The target is an HTH deoR-type domain-containing protein from Bacillus.

Target sequence: MLPIKRRQQILAWVKEEESLRISEISKRLNVSEMTVYRDIKPLVENGQVIKTAGGITLNKPKQQLGQLCVVCGKGAGSRLSVQIVKNDSQIEQFCCAHCAMLRYEKVKDDVSQIICRDFLLDTTISAKAAVFLLDTNLHLNCCEPQAIPFASEADARKFKKGFGGQLLSFDDAALLVQKTMKNNCCSLKT

Starting binder sequence: PSKEEIYQEELDIALRIMADLRRRIARPGLSRRARRELRRRLRMQTQIARTLEDDLARVRRAIAAQ

Predicted starting complex, target first:
């Protein structure tokens, strides 16, 4: 098994189990513990895992109990929040649809669902069934350009009439946000 | 695709993820922390599925009223 394939397998196990001993990884992969130490070194250096006294653990900062956005680090608990469900059922949290749209362009082959909330009723909806009002004059104190999800296109049109912006599907809005970031050299300090 | 088709496809995905999560939760030897995380994901998928069922029923009623 190639070293890159071993590292992918190790990361997949520690994501599911949260911690693993070096001896257990060595046993599962049928390689020496020295080989395991070499395999995990890039994962430690990249911040994906933390080296412990006899193994590794998933790098989960304590602040993630507060549900932080994967992209910008802001809180992800408001009605603007979005979740991306990955093909392995992992859930990534986002403070708003803007950040989810940026992330989506990087991981879209690995996405099963994108979940947001209707802005008016705060009900859970699929982003694929929602319409997004992009770049409104309404100041919601979140990442710009703002993307506000609506379950009802009729409601979204009334909001657009009052506050401006552009009504787009999730996919079209994600492409537009990507184009804006290329022109502005990544205003999100990435 | 129509809204009905989108809601049905998303519901089918949610149900498949829920079935997989139930199988993984039932596995012996899983740590308490890992089992708790899988249960959290299952609760979220269950809520998503219920919302999609409600939206699908609403769309179907609107079609039938035409």
């Amino acid at each position: 098994m190639l070293p890159i394939k071993r590292r992918q397998q190790i990361l997949a196990w520690v994501k599911e189990e949260e911690s693993l001993r070096i001896s257990e990884i060595s046993k599962r992969l049928n390689v020496s513990e020295m080989t395991v130490y070499r395999d995990i070194k890039p994962l430690v250096e990249n911040g994906q895992v933390i080296k412990t006294a006899g193994g590794i653990t998933l790098n989960k900062p304590k602040q993630q109990l507060g549900q932080l956005c994967v992209v910008c680090g802001k809180g992800a608990g408001s009605r603007l929040s979005v979740q991306i469900v990955k093909n392995d059922s992992q859930i990534e949290q986002f403070c708003c649809a803007h950040c989810a749209m940026l992330r989506y362009e990087k991981v879209k082959d690995d996405v099963s669902q994108i979940i947001c909330r209707d802005f008016l009723l705060d009900t859970t909806i699929s982003a694929k069934a929602a319409v997004f009002l992009l770049d409104t004059n309404l100041h919601l104190n979140c990442c710009e350009p703002q993307a506000i999800p609506f379950a009802s296109e009729a409601d979204a049109r009334k909001f657009k009439k009052g506050f401006g912006g552009q009504l787009l599907s999730f996919d079209d809005a994600a492409l537009l946000v990507q184009k804006t970031m290329k022109n502005n050299c990544c205003s999100l300090k990435t | 695709p129509s809204k009905e088709e989108i809601y049905q496809e998303e519901l089918d995905i949610a149900l498949r993820i829920m079935a997989d999560l139930r199988r993984r939760i039932a596995r012996p030897g899983l740590s308490r922390r890992a089992r708790r995380e899988l249960r959290r994901r299952l609760r979220m998928q269950t809520q998503i599925a219920r919302t999609l069922e409600d939206d699908l029923a609403r769309v179907r009623r609107a079609i039938a009223a035409q």

All structures and outcomes here are computed predictions rather than measurements, and real binding may differ.

## Trial 1

Q: What does E10S/R27H do to the starting binder?

A: Predicted binding is weaker, so the start is retained. Binder Glu10, in helix 1, hydrogen-bonds to target Gln113 and rests against Ser126, while binder Arg27, in the loop, has no stable contact. The variant cannot be placed reliably. Shortening Glu10 is the likelier cause, but the edits are not separated.

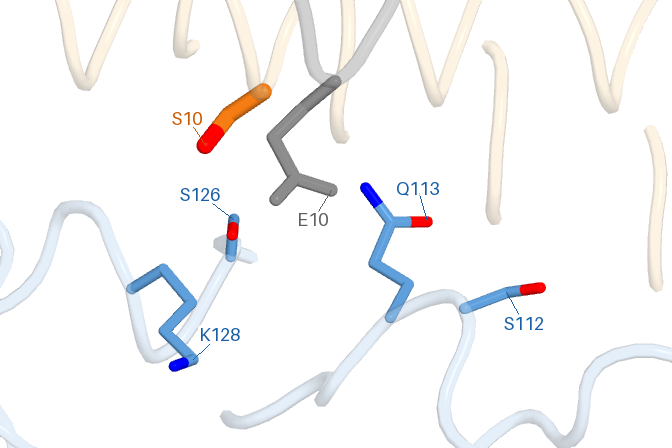
E10S, with the old side chain gray, the new one orange, and target Gln113, Ser126 and Lys128 blue. Here and below, any dashes link polar atoms that lie close in one sampled model; a bond that most other predictions lack is treated as absent in the text.

## Trial 2

Q: How does I17H, in helix 1, compare with the start?

A: It strengthens predicted binding and is carried forward. Binder Ile17 touches only target Ser89, whereas histidine also meets Val85 and hydrogen-bonds to Ser89 and Ser112. A polar ring probably suits these hydroxyls well enough to offset the hydrogen bonds lost elsewhere as the binder shifts.

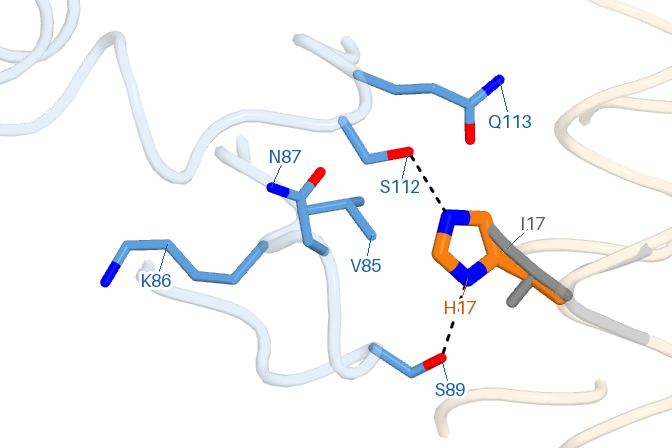
I17H near target Val85, Ser89 and Ser112, with the old binder laid onto the new pose.

## Trial 3

Q: With His17 in the binder, what follows from E10Y?

A: Predicted binding is much weaker. In the best design so far, Glu10 forms a salt bridge with target Lys128 and hydrogen bonds with Ser126 and, through backbone, Gln113. Tyrosine yields no dependable placement, plausibly because it replaces the charge with a bulky ring.

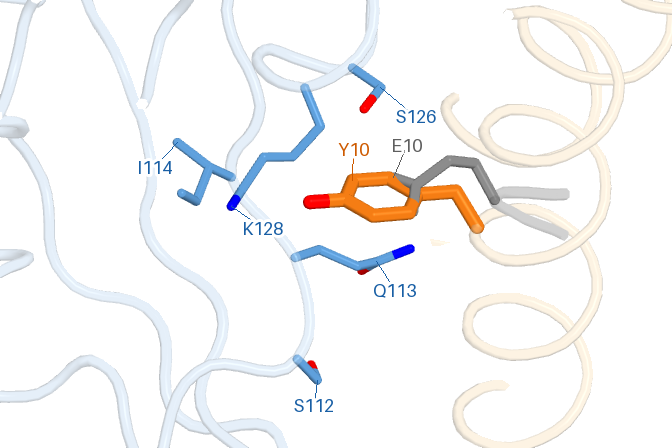
E10Y beside target Gln113, Ser126 and Lys128.

## Trial 4

Q: What about E10I at the same position?

A: This also leaves predicted binding far weaker, and the binder's position is uncertain. An isoleucine side chain can neither pair with target Lys128 nor hydrogen-bond to Ser126, which suggests that hydrophobic bulk cannot replace the acid.

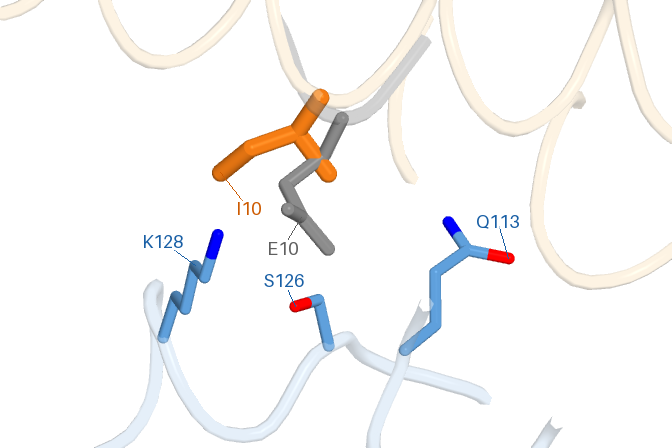
E10I laid onto the earlier pose, near target Gln113, Ser126 and Lys128.

## Trial 5

Q: How does the helix 1 edit I13Y fare?

A: Predicted binding weakens. Both side chains lie against target Gln113, but with tyrosine, binder Arg41 loses contact with target Ser89 and binder Met44 with target Gln83. The larger ring may disturb the fit of helix 2 without adding a partner of its own.

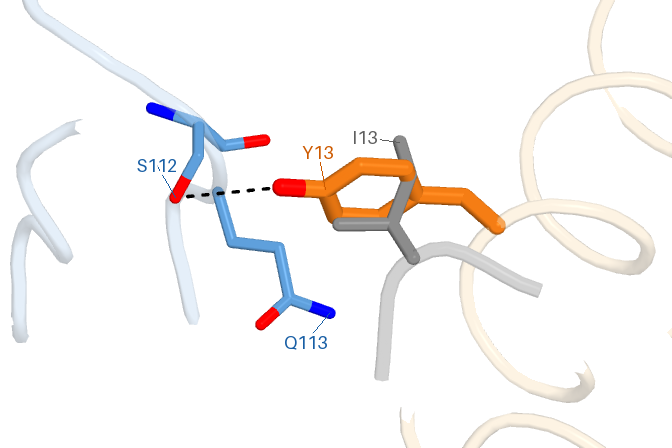
I13Y beside target Ser112 and Gln113.

## Trial 6

Q: What happens with I13L?

A: Predicted binding is about the same, and the binder keeps Ile13. Leucine preserves the contact with target Gln113, while a shift in pose trades some contacts for others. Its similar size and hydrophobicity probably explain the tolerance.

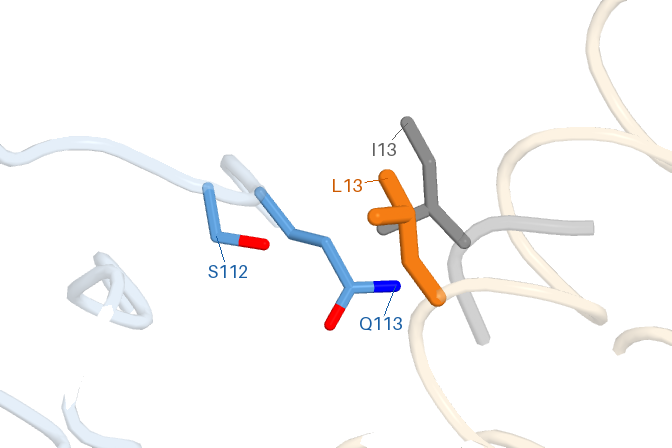
I13L beside target Ser112 and Gln113.

## Trial 7

Q: What is the effect of E10D?

A: There is little change in predicted binding, so binder Glu10 stays. The shorter aspartate keeps the hydrogen bonds to target Gln113 and Ser126 but loses the salt bridge to Lys128. Those hydrogen bonds may therefore matter more than the direct charge pairing.

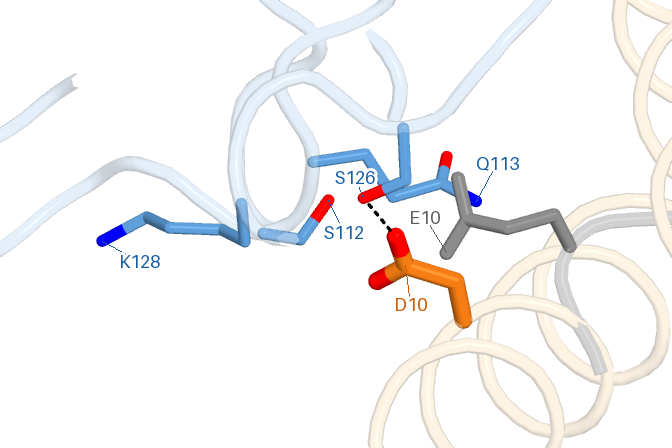
E10D near target Gln113, Ser126 and Lys128.

## Trial 8

Q: How does the binder respond to I6Y, early in helix 1?

A: Its predicted binding is weaker. Binder Ile6 nestles against Lys128 and Ala129 in a target helix, whereas tyrosine only grazes Ala129 and the binder moves. The ring seems to fit this patch less well than a compact, branched side chain.

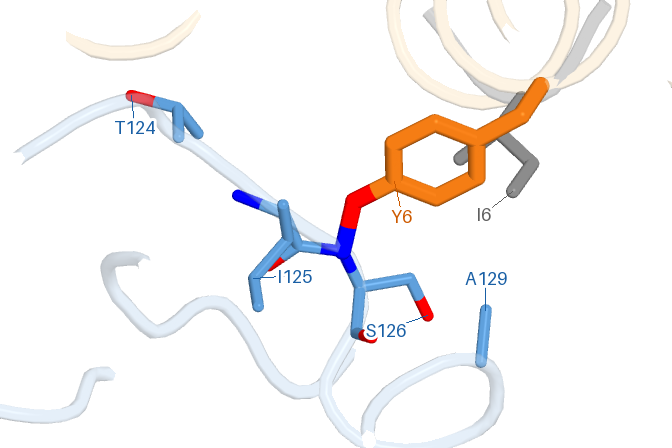
I6Y near target Ser126 and Ala129, with the old binder laid onto the new pose.

## Trial 9

Q: What does E10Y/M44I, with one edit in each helix, produce?

A: The result is much weaker predicted binding. Beforehand, binder Met44 touches target Gln83 and Ile91, and binder Glu10 makes its polar contacts; afterward, no reliable arrangement emerges. E10Y alone already causes a large loss, so the effect of M44I is unknown.

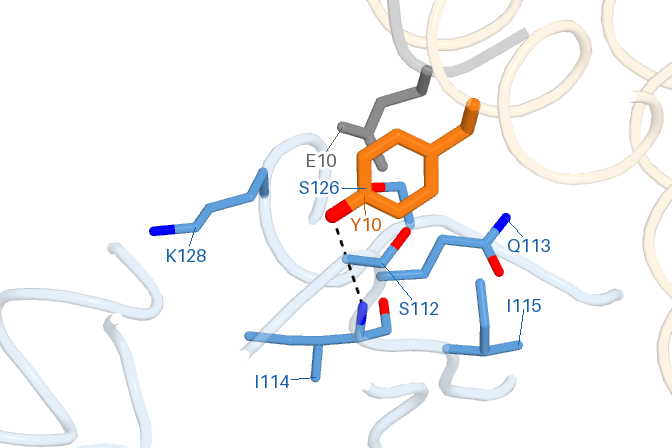
E10Y from the paired edit, near target Gln113, Ser126 and Lys128.

## Trial 10

Q: How does I6D/H17N compare with the best design so far?

A: Binding is predicted to be far weaker, with no trustworthy pose. Aspartate puts a charge where binder Ile6 offers a nonpolar surface to target Lys128 and Ala129. Asparagine may not reach target Val85, Ser89 and Ser112 as histidine does. Either edit, or both, could be responsible.

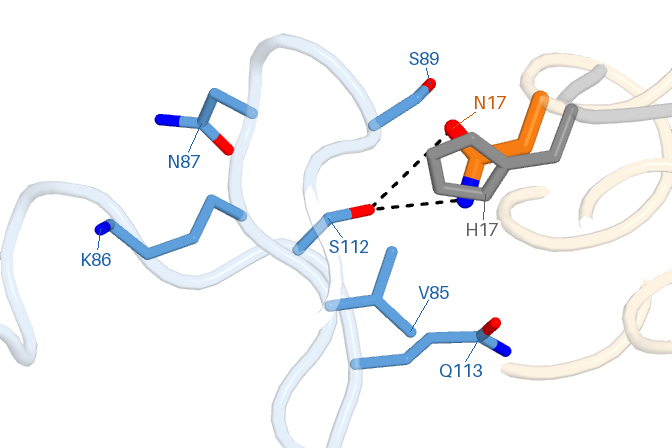
H17N near target Val85, Ser89 and Ser112.

## Trial 11

Q: What comes of D55E, in helix 2?

A: Predicted binding becomes much stronger, and the edit is carried forward. Binder Asp55 has no consistent partner, while the longer glutamate brushes target Thr123, Thr124 and Ile125. The pose changes, bringing binder Tyr7 against target Ile125 and Ser126, with a hydrogen bond to the latter's backbone. Extra reach may help seat the binder, though glutamate's light contacts alone do not explain so large a gain.

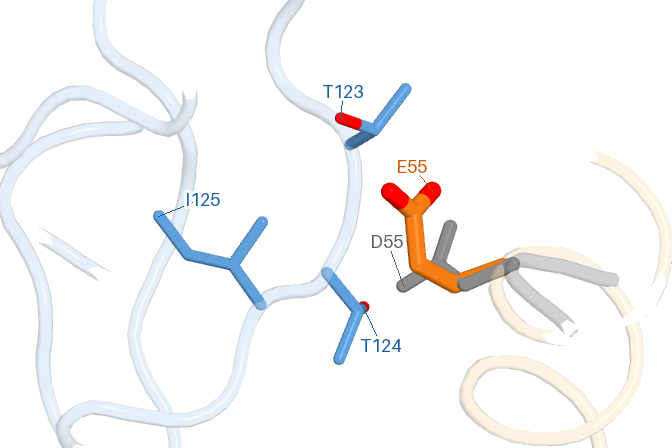
D55E near target Thr123, Thr124 and Ile125, with the old binder laid onto the new pose.

## Trial 12

Q: With Glu55 in the binder, what does I48V do in helix 2?

A: It weakens predicted binding sharply. Like isoleucine, valine touches target Ile115, and it adds Thr124, but the binder shifts and its Ile6 leaves target Lys128 and Ala129. The methylene that valine lacks may help position both helices.

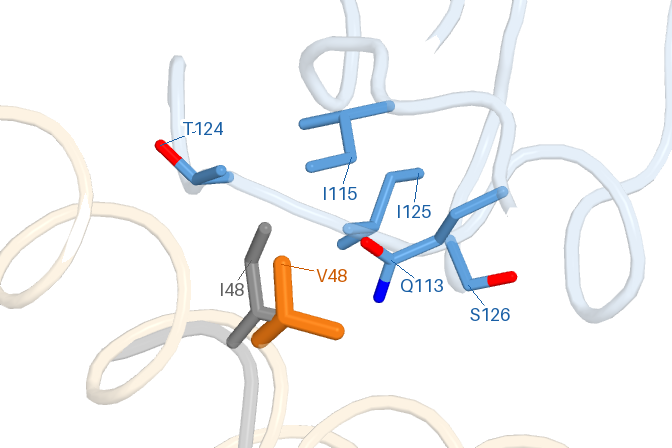
I48V near target Ile115 and Thr124, with the old binder laid onto the new pose.

## Trial 13

Q: How does Y7S, in helix 1, turn out?

A: Predicted binding holds roughly steady, and binder Tyr7 is retained. Serine gives up tyrosine's contacts with target Ile125, Ser126 and Ala129, including the backbone hydrogen bond. These appear dispensable, so they are unlikely to account for the gain from D55E.

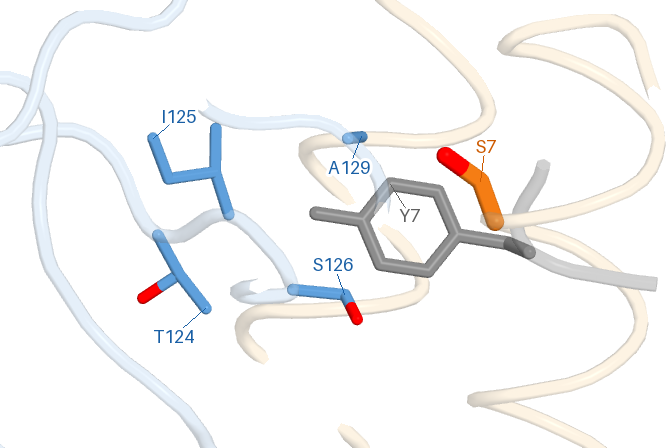
Y7S near target Ile125, Ser126 and Ala129.

## Trial 14

Q: And what about Y7E?

A: Again predicted binding is essentially unchanged, and the edit is set aside. Glutamate keeps tyrosine's contacts with target Ile125 and Ser126, backbone hydrogen bond included, but not with Ala129. This position seems to accept very different side chains.

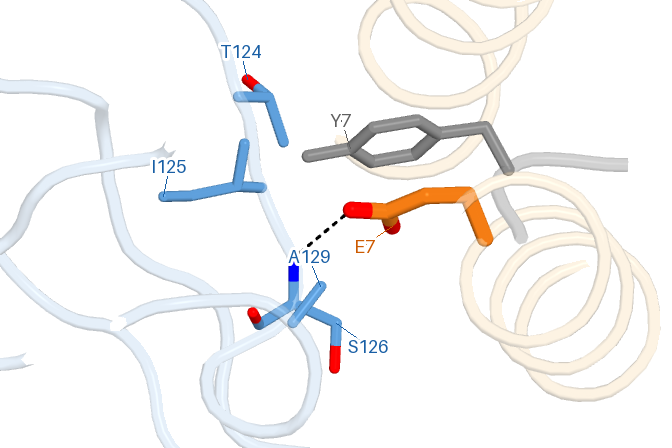
Y7E near target Ile125, Ser126 and Ala129.

## Trial 15

Q: What follows from I6V?

A: Predicted binding is comparable, so binder Ile6 remains. Where isoleucine sits against target Lys128 and Ala129, valine only skims them and Ser126. A smaller branched residue is apparently easier to accommodate here than tyrosine.

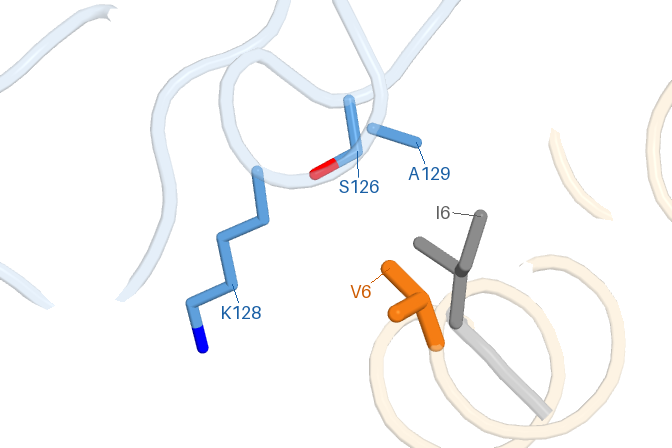
I6V near target Ser126, Lys128 and Ala129.

## Trial 16

Q: How does Q45M/T51G, in helix 2, fare?

A: Predicted binding is stronger, and both edits are kept. Binder position 45 trades a hydrogen bond to target Gln113 for methionine's contacts with the hydrophobic Val85 and Ile91. Glycine loses threonine's hydrogen bond and close contact with target Thr124, but binder Leu52 now meets that residue, and binder Glu55 settles against target Ile125. Better hydrophobic matching, extra room or both could contribute, as neither edit is tested alone.

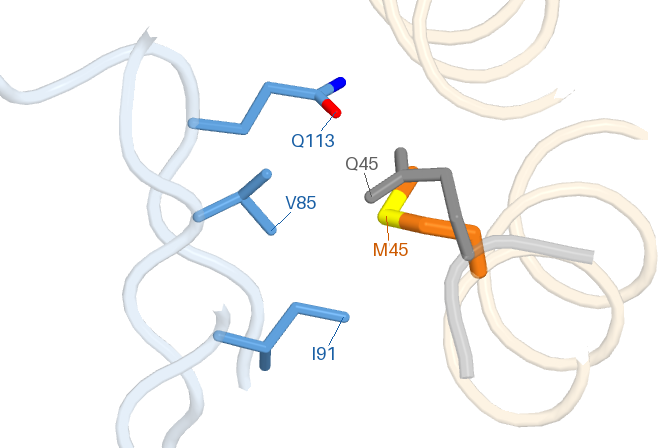
Q45M near target Val85, Ile91 and Gln113.

## The resulting design

The overall best design carries I17H/Q45M/T51G/D55E, and its predicted binding is much stronger than that of the start.

Final binder sequence: PSKEEIYQEELDIALRHMADLRRRIARPGLSRRARRELRRRLRMMTQIARGLEDELARVRRAIAAQ

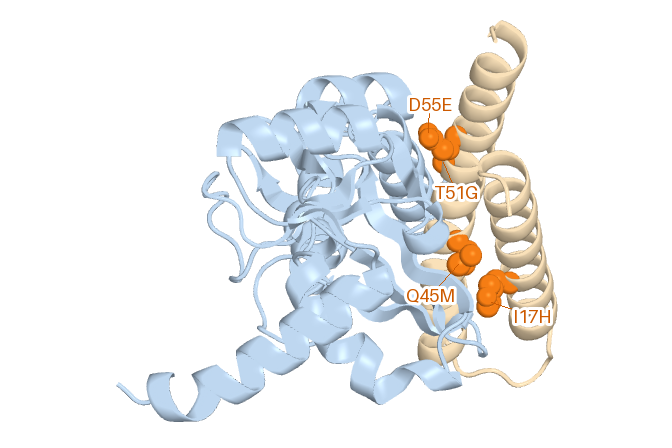
The whole final complex, with the target pale blue, the binder pale orange, and side chains that differ from the start as orange spheres.

## What the target wants

On binder helix 1, the predictions favor an acid at position 10, hydrogen-bonding to target Gln113 and Ser126, and histidine at 17, facing target Val85, Ser89 and Ser112. Aliphatic side chains suit binder positions 6 (isoleucine or valine) and 13 (isoleucine or leucine), while position 7 is permissive.

On helix 2, they favor isoleucine at 48 against target Ile115 and glutamate at 55 reaching target Ile125. Methionine at 45, over target Val85 and Ile91, is supported only together with glycine at 51.

The predictions argue against tyrosine at binder positions 6, 10 and 13, isoleucine at 10, and shortening to valine at 48 or aspartate at 55.